The target is an MGMT family protein from a Bryobacteraceae bacterium.

Target sequence: MKLEEFRAIVRCIERGQVMTYAQVAAAAGYPTGARQVVWSLKACPPDVPWHRVVGKGLEVRLSGLPGLEQITRLELEGWRVRGRKLVRLEEESQSQLKAPRTTRRKNAAKTW

Starting nanobody, numbered sequentially along its chain: EVQLVESGGGLVQAGGSLRLSCVASGIERPLFAMAWYRQPPGNERDWVATIVGELQRYADSVKGRFTVSRDNAKNTLYLQMNSLEPEDTATYYCWDIMLKIWGQGTLVTVSS

Predicted structure:
């Protein structure tokens, strides 16, 4: 198993994006290799954005100081973390809006 | 709704070439991490190739014969298959790694 293949895939993850360990493994053609992905990211070079790799369900699996560092970096990149789970900024296209109408003073700035 | 639709499969003689296409519709973001898999008759799906950003990876069995590429302007993933062998006979699927969605597949039959 070539750890450098996993790291090369991780280097492709851009700011504001994440992949799961399983997704990285699948991208390398090794869909059962999530544990090996975890191993490849320990003590990796600083140019590998290890913090952009998370567990199933978009959960931070690292504990302790490494987990706190990961959360901090992800928040700087636009994620919100609730508990240990990443919540991406909701796209405004979802209509939890409502536009129920009692917002008569609904600010024009919000509506346009 | 995101959909992936493969095309380009068919019957080809050994030694021949085919080019598969996978068109993604309903995508609001650029394609980032995509893969080709294939399922030979009576067997499990096997990884063929991956493209992540500008990184391309191939299974050993197809390296040097197959090329994966992407046209972001058309939201299309390609698989150029050269020097086809009967062992390449399979249903080929495209896979969006980030969205975890599969296409419906396109059948490639390589006759001897």
């Amino acid at each position: 198993m070539k750890l450098e293949e996993f790291r090369a895939i991780v280097r492709c993850i851009e700011r504001g994006q994440v992949m799961t360990y399983a997704q990285v493994a699948a991208a390398a053609g090794y869909p059962t290799g999530a544990r090996q992905v975890v191993w490849s990211l320990k003590a990796c070079p600083p140019d590998v954005p290890w913090h952009r790799v998370v567990g199933k369900g978009l959960e931070v699996r690292l504990s302790g100081l490494p987990g706190l560092e990961q959360i901090t970096r992800l928040e700087l990149e636009g994620w919100r973390v609730r508990g240990r789970k990443l919540v991406r900024l909701e796209e405004e296209s979802q209509s939890q809006l409502k536009a129920p109408r009692t917002t008569r003073r609904k600010n024009a700035a919000k509506t346009w | 709704e995101v959909q992936l639709v493969e095309s380009g499969g068919g019957l080809v003689q050994a030694g021949g070439s085919l080019r598969l296409s996978c068109v993604a519709s309903g995508i609001e973001r650029p394609l980032f991490a995509m893969a080709w898999y294939r399922q030979p008759p009576g067997n499990e799906r096997d990884w063929v190739a991956t493209i992540v950003g500008e990184l391309q990876r191939y299974a050993d069995s197809v390296k040097g014969r197959f090329t994966v590429s992407r046209d972001n302007a058309k939201n299309t993933l390609y698989l150029q298959m050269n020097s086809l062998e009967p062992e390449d006979t399979a249903t080929y699927y495209c896979w969006d790694i980030m969205l975890k969605i599969w296409g419906q597949g396109t059948l490639v039959t390589v006759s001897s």

All structures here are computer models of the complex, and every binding outcome is predicted from them rather than measured.

## Candidate 1

With p.Leu99Arg and p.Lys100Ser in CDR3, predicted binding is stronger than for the starting design. Position 99 has no consistent target contact before or after, and Ser100 gives up the lysine's faint contact with target Gln23. The binder repositions, bringing its Phe32 and Met98 against target Trp112, so any benefit may be indirect. This candidate becomes the reference, the best design so far, on which the next is built.

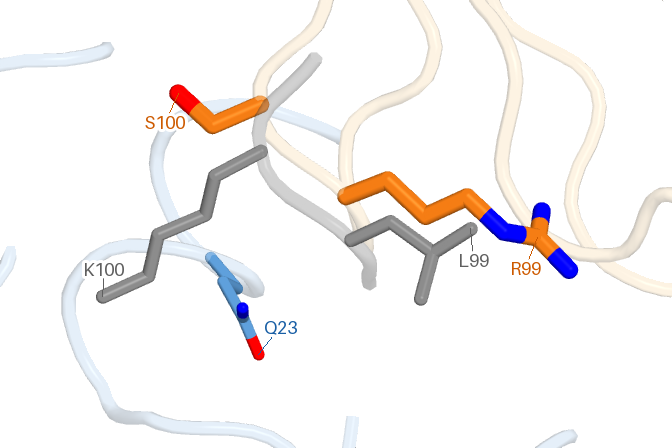
p.Leu99Arg and p.Lys100Ser near target Gln23, with old side chains in gray, new ones in orange and target residues in blue. Each close-up shows one of several predicted models, with close polar atoms joined by dashes; only those that persist from model to model count as bonds in the text.

## Candidate 2

Combining p.Phe32Tyr in CDR1 with p.Ile97Arg in CDR3 is expected to reduce affinity sharply. In the reference, Phe32 rests against target Cys12 and Trp112, and Ile97 against target Gln23 and Ala27. The variant has no reliable binding pose. A long, charged arginine may suit the isoleucine's site poorly, though the tyrosine's added hydroxyl could also contribute. Neither mutation is kept.

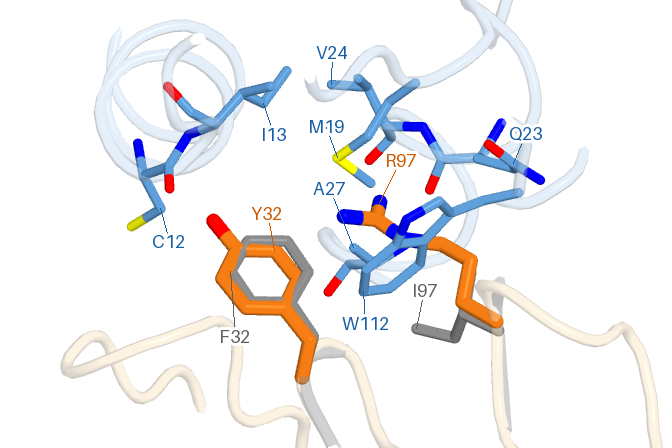
p.Phe32Tyr and p.Ile97Arg near target Cys12, Gln23, Ala27 and Trp112, with the variant laid onto the reference pose.

## Candidate 3

The CDR2 pair p.Thr50Trp and p.Arg57Tyr comes out far behind in the prediction. Thr50 normally lies against target Ala27 and hydrogen-bonds to its backbone, while Arg57 touches target Glu5. Tryptophan probably crowds the threonine's site, and tyrosine removes a positive charge beside an acid. With no trustworthy model of the complex, both explanations remain inferences. The reference stands.

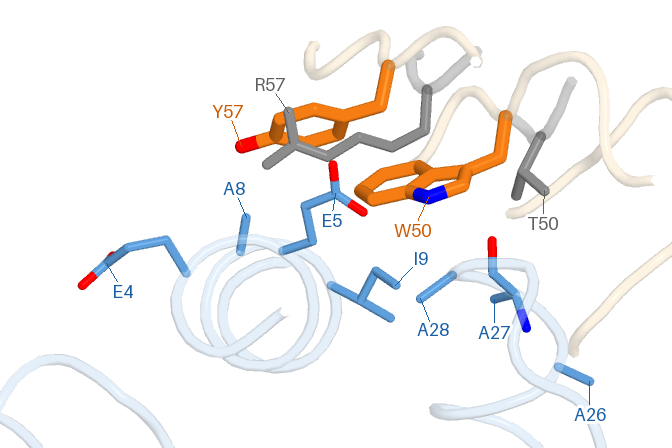
p.Thr50Trp and p.Arg57Tyr with target Glu5, Ile9, Ala27 and Ala28.

## Candidate 4

A binder carrying p.Arg29Thr in CDR1 and p.Val52Ile in CDR2 is predicted to bind better. Arg29 sits close to target Arg88 and touches target Lys110, so the neutral threonine, which makes no steady contact, may relieve repulsion. Ile52 keeps the valine's contacts with target Ile9 and Cys12 and offers them slightly more hydrophobic surface.

The pose also moves. Binder Phe32 trades target Trp112 for Glu14 and Gln17, binder Met98 gains target Gln17, and binder Arg57 loses its packing against target Glu5. The credit cannot be divided between the mutations, and both enter the reference.

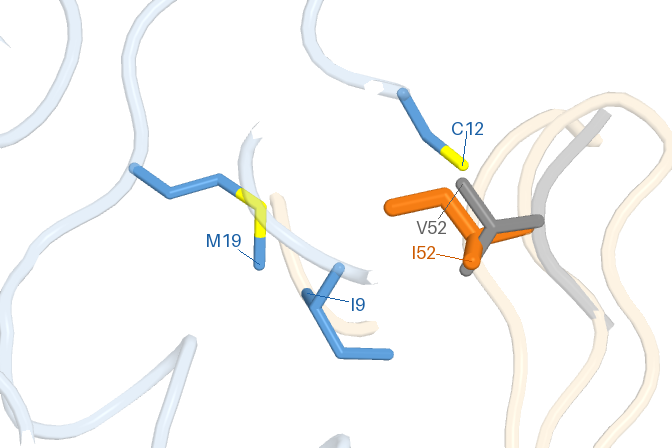
p.Val52Ile beside target Ile9, Cys12 and Met19, with the old binder laid onto the new pose.

## Candidate 5

Predicted binding is much weaker with p.Leu55Ile in CDR2 and p.Arg99Glu in CDR3. Leu55 spans Ala8, Ile9 and Cys12 on a target helix, but isoleucine, which branches closer to the backbone, reaches only Cys12. Glu99 merely grazes target Thr103, Arg104 and Thr111.

In the altered pose, binder Phe32 loses target Cys12 and Glu14, and binder Met98 loses target Gln17. New contacts, including binder Tyr37 with target Pro31, apparently do not compensate. The pair is dropped.

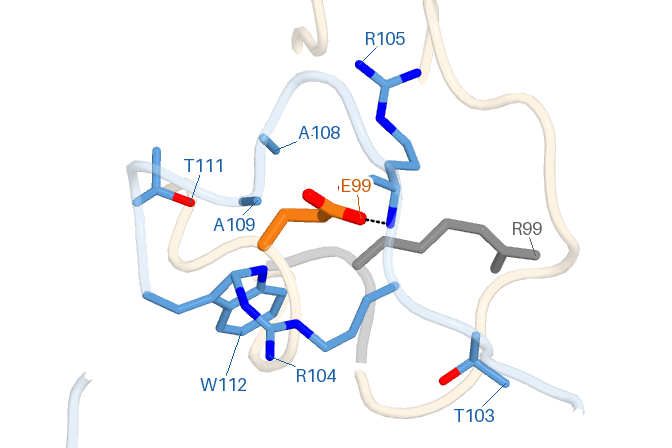
p.Arg99Glu near target Thr103, Arg104 and Thr111.

## Candidate 6

Together, p.Thr50Ile and p.Ser100Ile are expected to lower affinity greatly. Each removes a hydroxyl from a hydrogen-bonding residue: in the current reference, Thr50 bonds to the backbone of target Ala27 and Ser100 to target Gln23. Isoleucine branches like threonine, but its side chain cannot make such bonds. No dependable pose emerges, and the reference is unchanged.

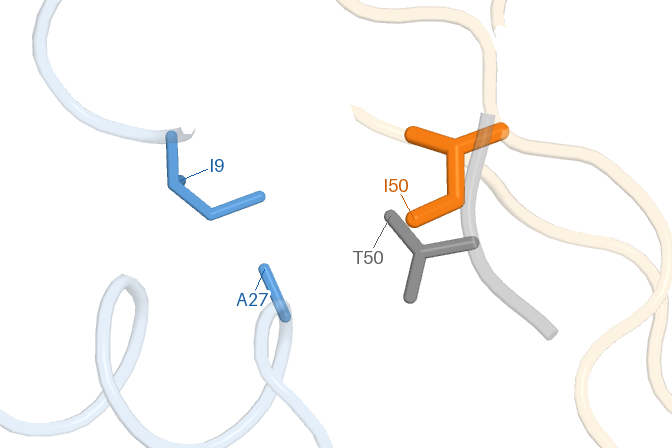
p.Thr50Ile next to target Ile9 and Ala27.

## Candidate 7

With p.Phe32Ile and p.Ser100Glu, predicted binding stays about the same. Phe32 touches target Cys12, Glu14 and Gln17, whereas the smaller isoleucine retains only Gln17. Glu100 preserves the hydrogen bond to target Gln23 and also lies against that residue. The effects may cancel, or both may be small. The pair is not adopted.

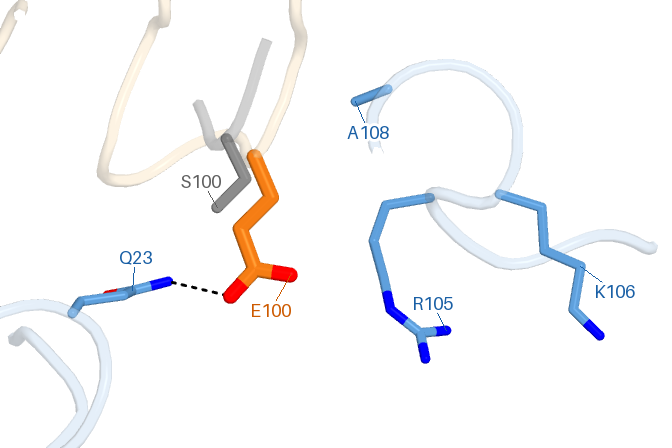
p.Ser100Glu with target Gln23, Arg105 and Lys106.

## Candidate 8

Pairing p.Phe32Ile with p.Ser100Asp is expected to enhance affinity. The binder settles differently, with Ile32 only brushing target Gln17 and Asp100 only brushing target Gln23, without the serine's hydrogen bond. These thinner contacts do not explain the gain. Candidate 7 differs only in having glutamate at position 100, so the shorter acid appears preferable alongside Ile32. This is the new reference.

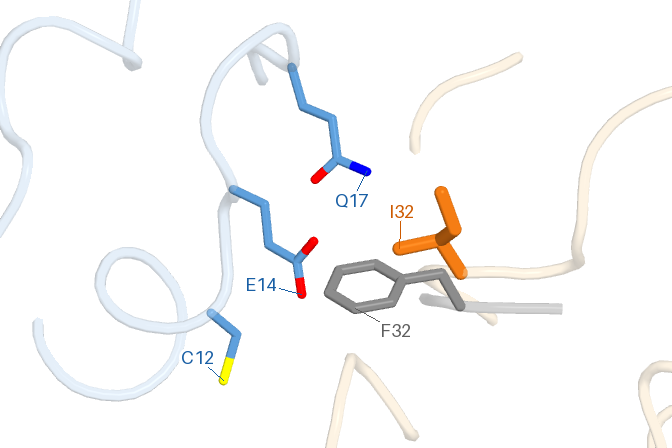
p.Phe32Ile near target Cys12, Glu14 and Gln17.

## Candidate 9

The candidate with p.Thr50Ile and p.Arg99Ser is predicted to bind far worse. It yields no credible pose. Arg99 has only a marginal contact with target Trp112 to lose, whereas Thr50 provides the hydrogen bond to the target's Ala27 backbone. Since Ile50 also features in candidate 6, it is the likelier cause, although it is never tested alone. Both mutations are discarded.

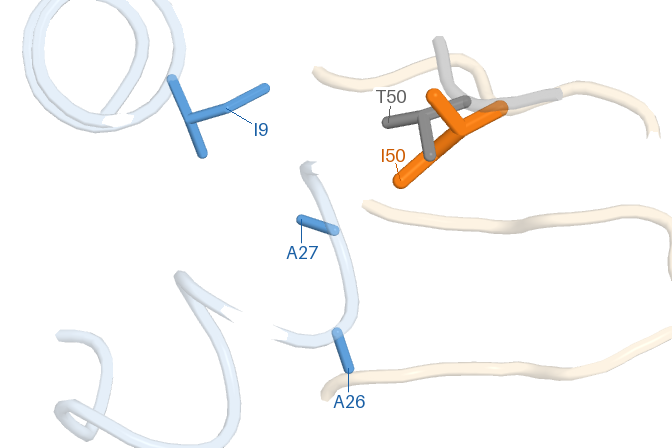
p.Thr50Ile with target Ile9, Ala26 and Ala27.

## Candidate 10

Introducing p.Met98Ile and p.Asp100Ser into CDR3 makes predicted binding weaker. Met98 lies against target Gln17 and Met19, while isoleucine only skims these and Gln23. Ser100 touches target Gln23 as lightly as the aspartate does, and binder Trp95 loses its contact with that glutamine. Methionine's flexible reach probably fits this surface better, but the loss of Asp100 may matter too. The reference keeps both residues.

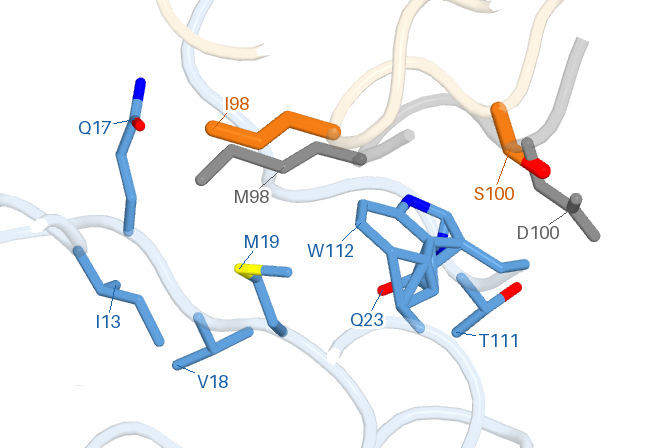
p.Met98Ile and p.Asp100Ser near target Gln17, Met19 and Gln23.

## Candidate 11

In CDR2, p.Ile52Asn plus p.Leu55Phe falls far behind in the prediction. The reference residues share the hydrophobic patch around target Ile9 and Cys12, with Leu55 also covering target Ala8. Asparagine would bring a polar amide to this patch, and phenylalanine a rigid ring that may not fit. The modelled binder finds no convincing placement, and neither change is retained.

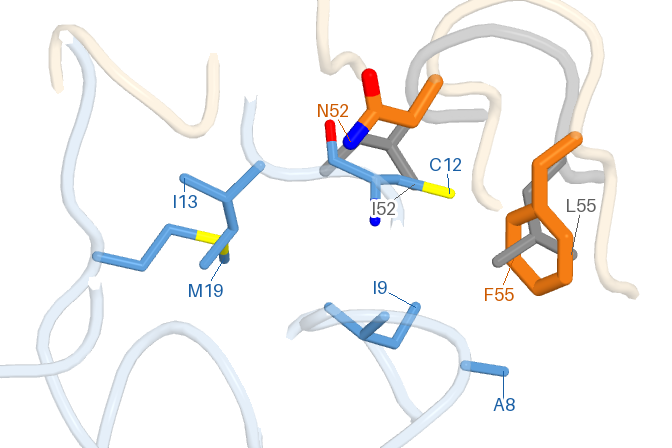
p.Ile52Asn and p.Leu55Phe by target Ala8, Ile9 and Cys12.

## Candidate 12

A large drop in affinity is expected from p.Arg57Glu in CDR2 with p.Trp95Thr in CDR3. In this reference, Arg57 forms a salt bridge with target Glu5. Glutamate cannot, and it just grazes target Ala8. Trp95 covers target Gln23 and Ala26, while the small threonine holds no contact.

As the pose changes, the backbone hydrogen bond to target Gln23 passes from binder Ile97 to Met98, which loses target Gln17. Binder Ile52 and Ile97 pick up target Met19 and Ala26, respectively, but this seems a poor exchange. The reference stays.

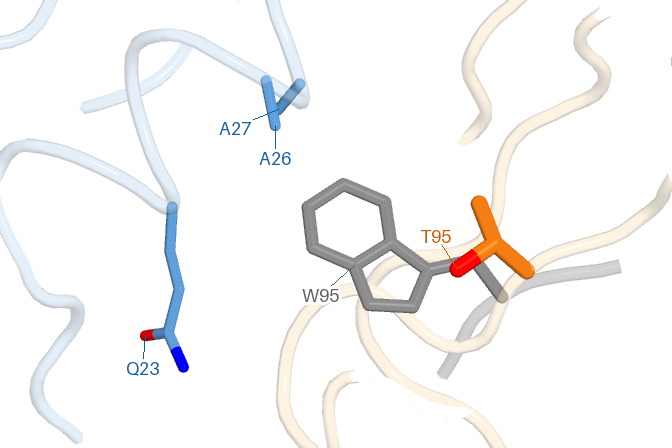
p.Trp95Thr beside target Gln23, Ala26 and Ala27.

## Candidate 13

With p.Leu55Lys and p.Asp100Thr, the nanobody is predicted to bind much worse. The pose shifts, and Lys55 keeps target Cys12 but loses Ala8 and Ile9, just as Ile55 does in candidate 5. Thr100 loses the aspartate's light touch on target Gln23. Poorer coverage of the hydrophobic patch is a plausible cause, and the pair is set aside.

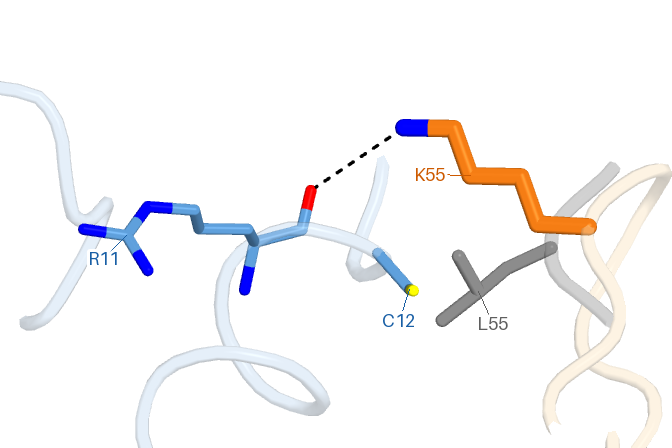
p.Leu55Lys near target Arg11 and Cys12, with the old binder laid onto the new pose.

## Candidate 14

Predicted binding weakens greatly when p.Thr50Asp accompanies p.Trp95Pro. Aspartate is normally charged and cannot replace threonine as a hydrogen-bond donor to the target's Ala27 backbone. Proline removes the ring that covers target Gln23 and Ala26, and it may distort the base of CDR3. Either could explain the lack of a reliable pose. Neither is carried forward.

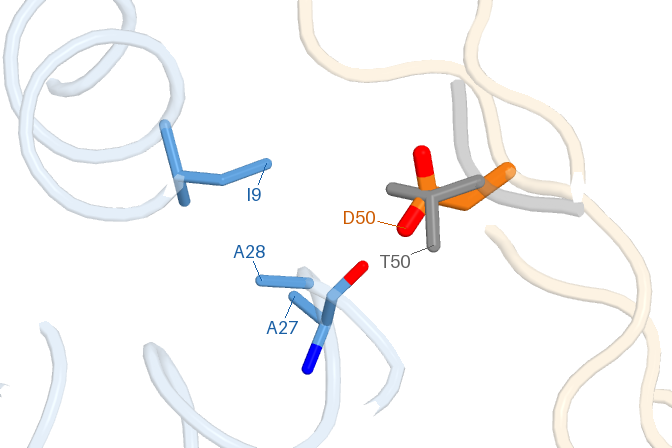
p.Thr50Asp near target Ile9, Ala27 and Ala28, with the variant laid onto the reference pose.

## Candidate 15

The combination of p.Thr50Asn and p.Leu55Val comes out well behind in the prediction, a large loss. Asparagine can donate a hydrogen bond, but its shape may not reproduce threonine's fit against target Ala27. Valine is probably too short to span target Ala8, Ile9 and Cys12 as leucine does. The binder's placement is too uncertain to check either idea, and the reference holds.

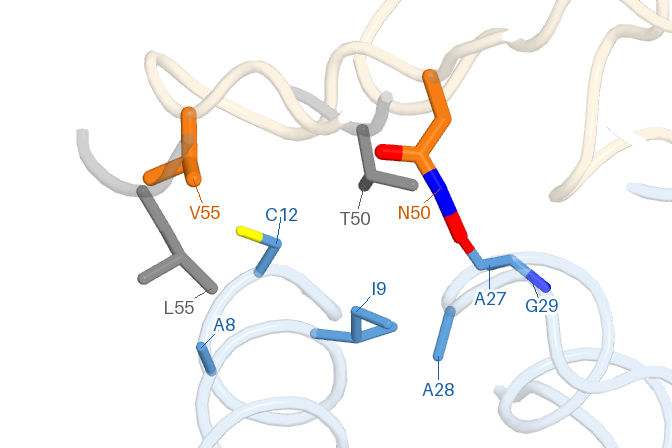
p.Thr50Asn and p.Leu55Val with target Ala8, Ile9, Cys12 and Ala27.

## Candidate 16

Making p.Ile52Phe and p.Ile97His together is expected to reduce affinity severely. Ile52 nestles against target Ile9 and Cys12. Ile97 touches target Gln23 and Ala27 while its backbone hydrogen-bonds to Gln23. Flat rings may fit badly where these branched aliphatic chains sit, and no well-defined pose is found. Both isoleucines remain.

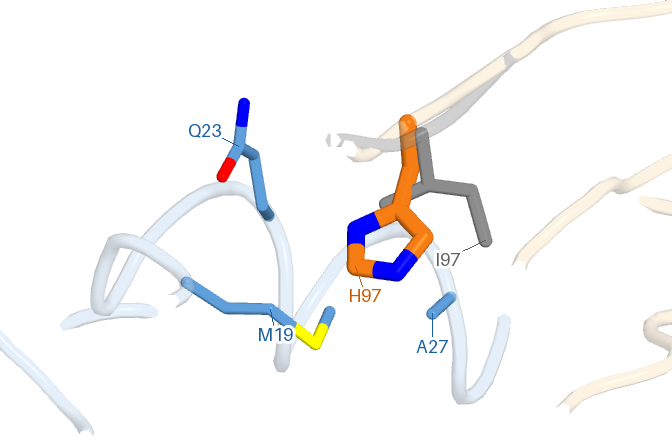
p.Ile97His near target Met19, Gln23 and Ala27, with the variant laid onto the reference pose.

## Candidate 17

For p.Ile97Gln with p.Asp100Tyr, predicted binding is far weaker. The complex cannot be modelled with confidence. Glutamine could in principle keep the backbone bond to target Gln23, but like arginine and histidine it puts a polar group where isoleucine meets target Ala27. Tyrosine also adds bulk where Asp100 only brushes target Gln23. The pair is not kept.

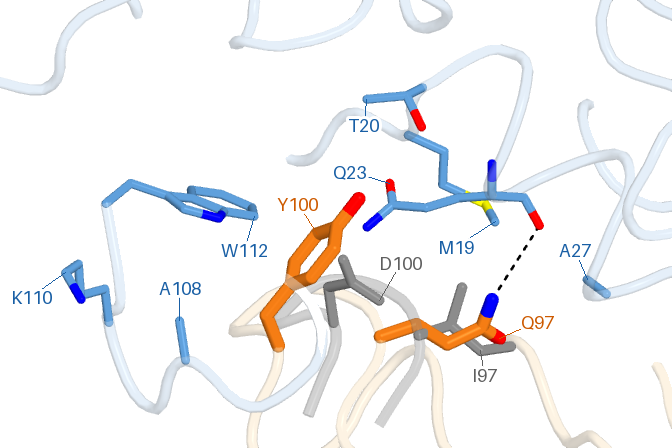
p.Ile97Gln and p.Asp100Tyr near target Met19, Gln23 and Ala27.

## What this target wants

The best design overall is candidate 8, which is predicted to bind far better than the start and has a confidently modelled interface. It carries p.Arg29Thr, p.Phe32Ile, p.Val52Ile, p.Leu99Arg and p.Lys100Asp.

Final sequence: EVQLVESGGGLVQAGGSLRLSCVASGIETPLIAMAWYRQPPGNERDWVATIIGELQRYADSVKGRFTVSRDNAKNTLYLQMNSLEPEDTATYYCWDIMRDIWGQGTLVTVSS

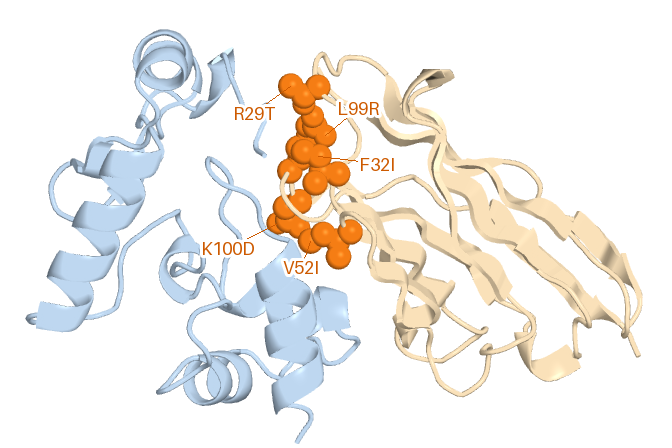
The final complex, with the target in pale blue, the binder in pale orange and side chains that differ from the start as orange spheres.

Because the mutations come in pairs, most preferences for single positions are inferred. In CDR2, the predictions favor a small, branched hydrogen-bond donor, Thr50, at target Ala27. They also favor aliphatic Ile52 and Leu55 over the target's Ala8, Ile9 and Cys12 patch, and a positive Arg57 opposite target Glu5.

In CDR3, they favor the broad ring of Trp95 on target Gln23 and Ala26, hydrophobic Ile97 on target Gln23 and Ala27, and flexible Met98 on target Gln17 and Met19. Two untested framework residues complete the interface: Tyr37 hydrogen-bonds to the target's Ala26 backbone, and Trp47 rests on target Ala28 and Gly29.

The predictions argue against replacing binder Thr50 or Leu55, even conservatively. They also disfavor polar or aromatic residues at 52, polar ones at 97, a small residue at 95, loss of the positive charge at 57, and possibly a positive charge at 29 near target Arg88. Binder positions 29, 32, 99 and 100 touch the target little in the final model and leave the most room for change.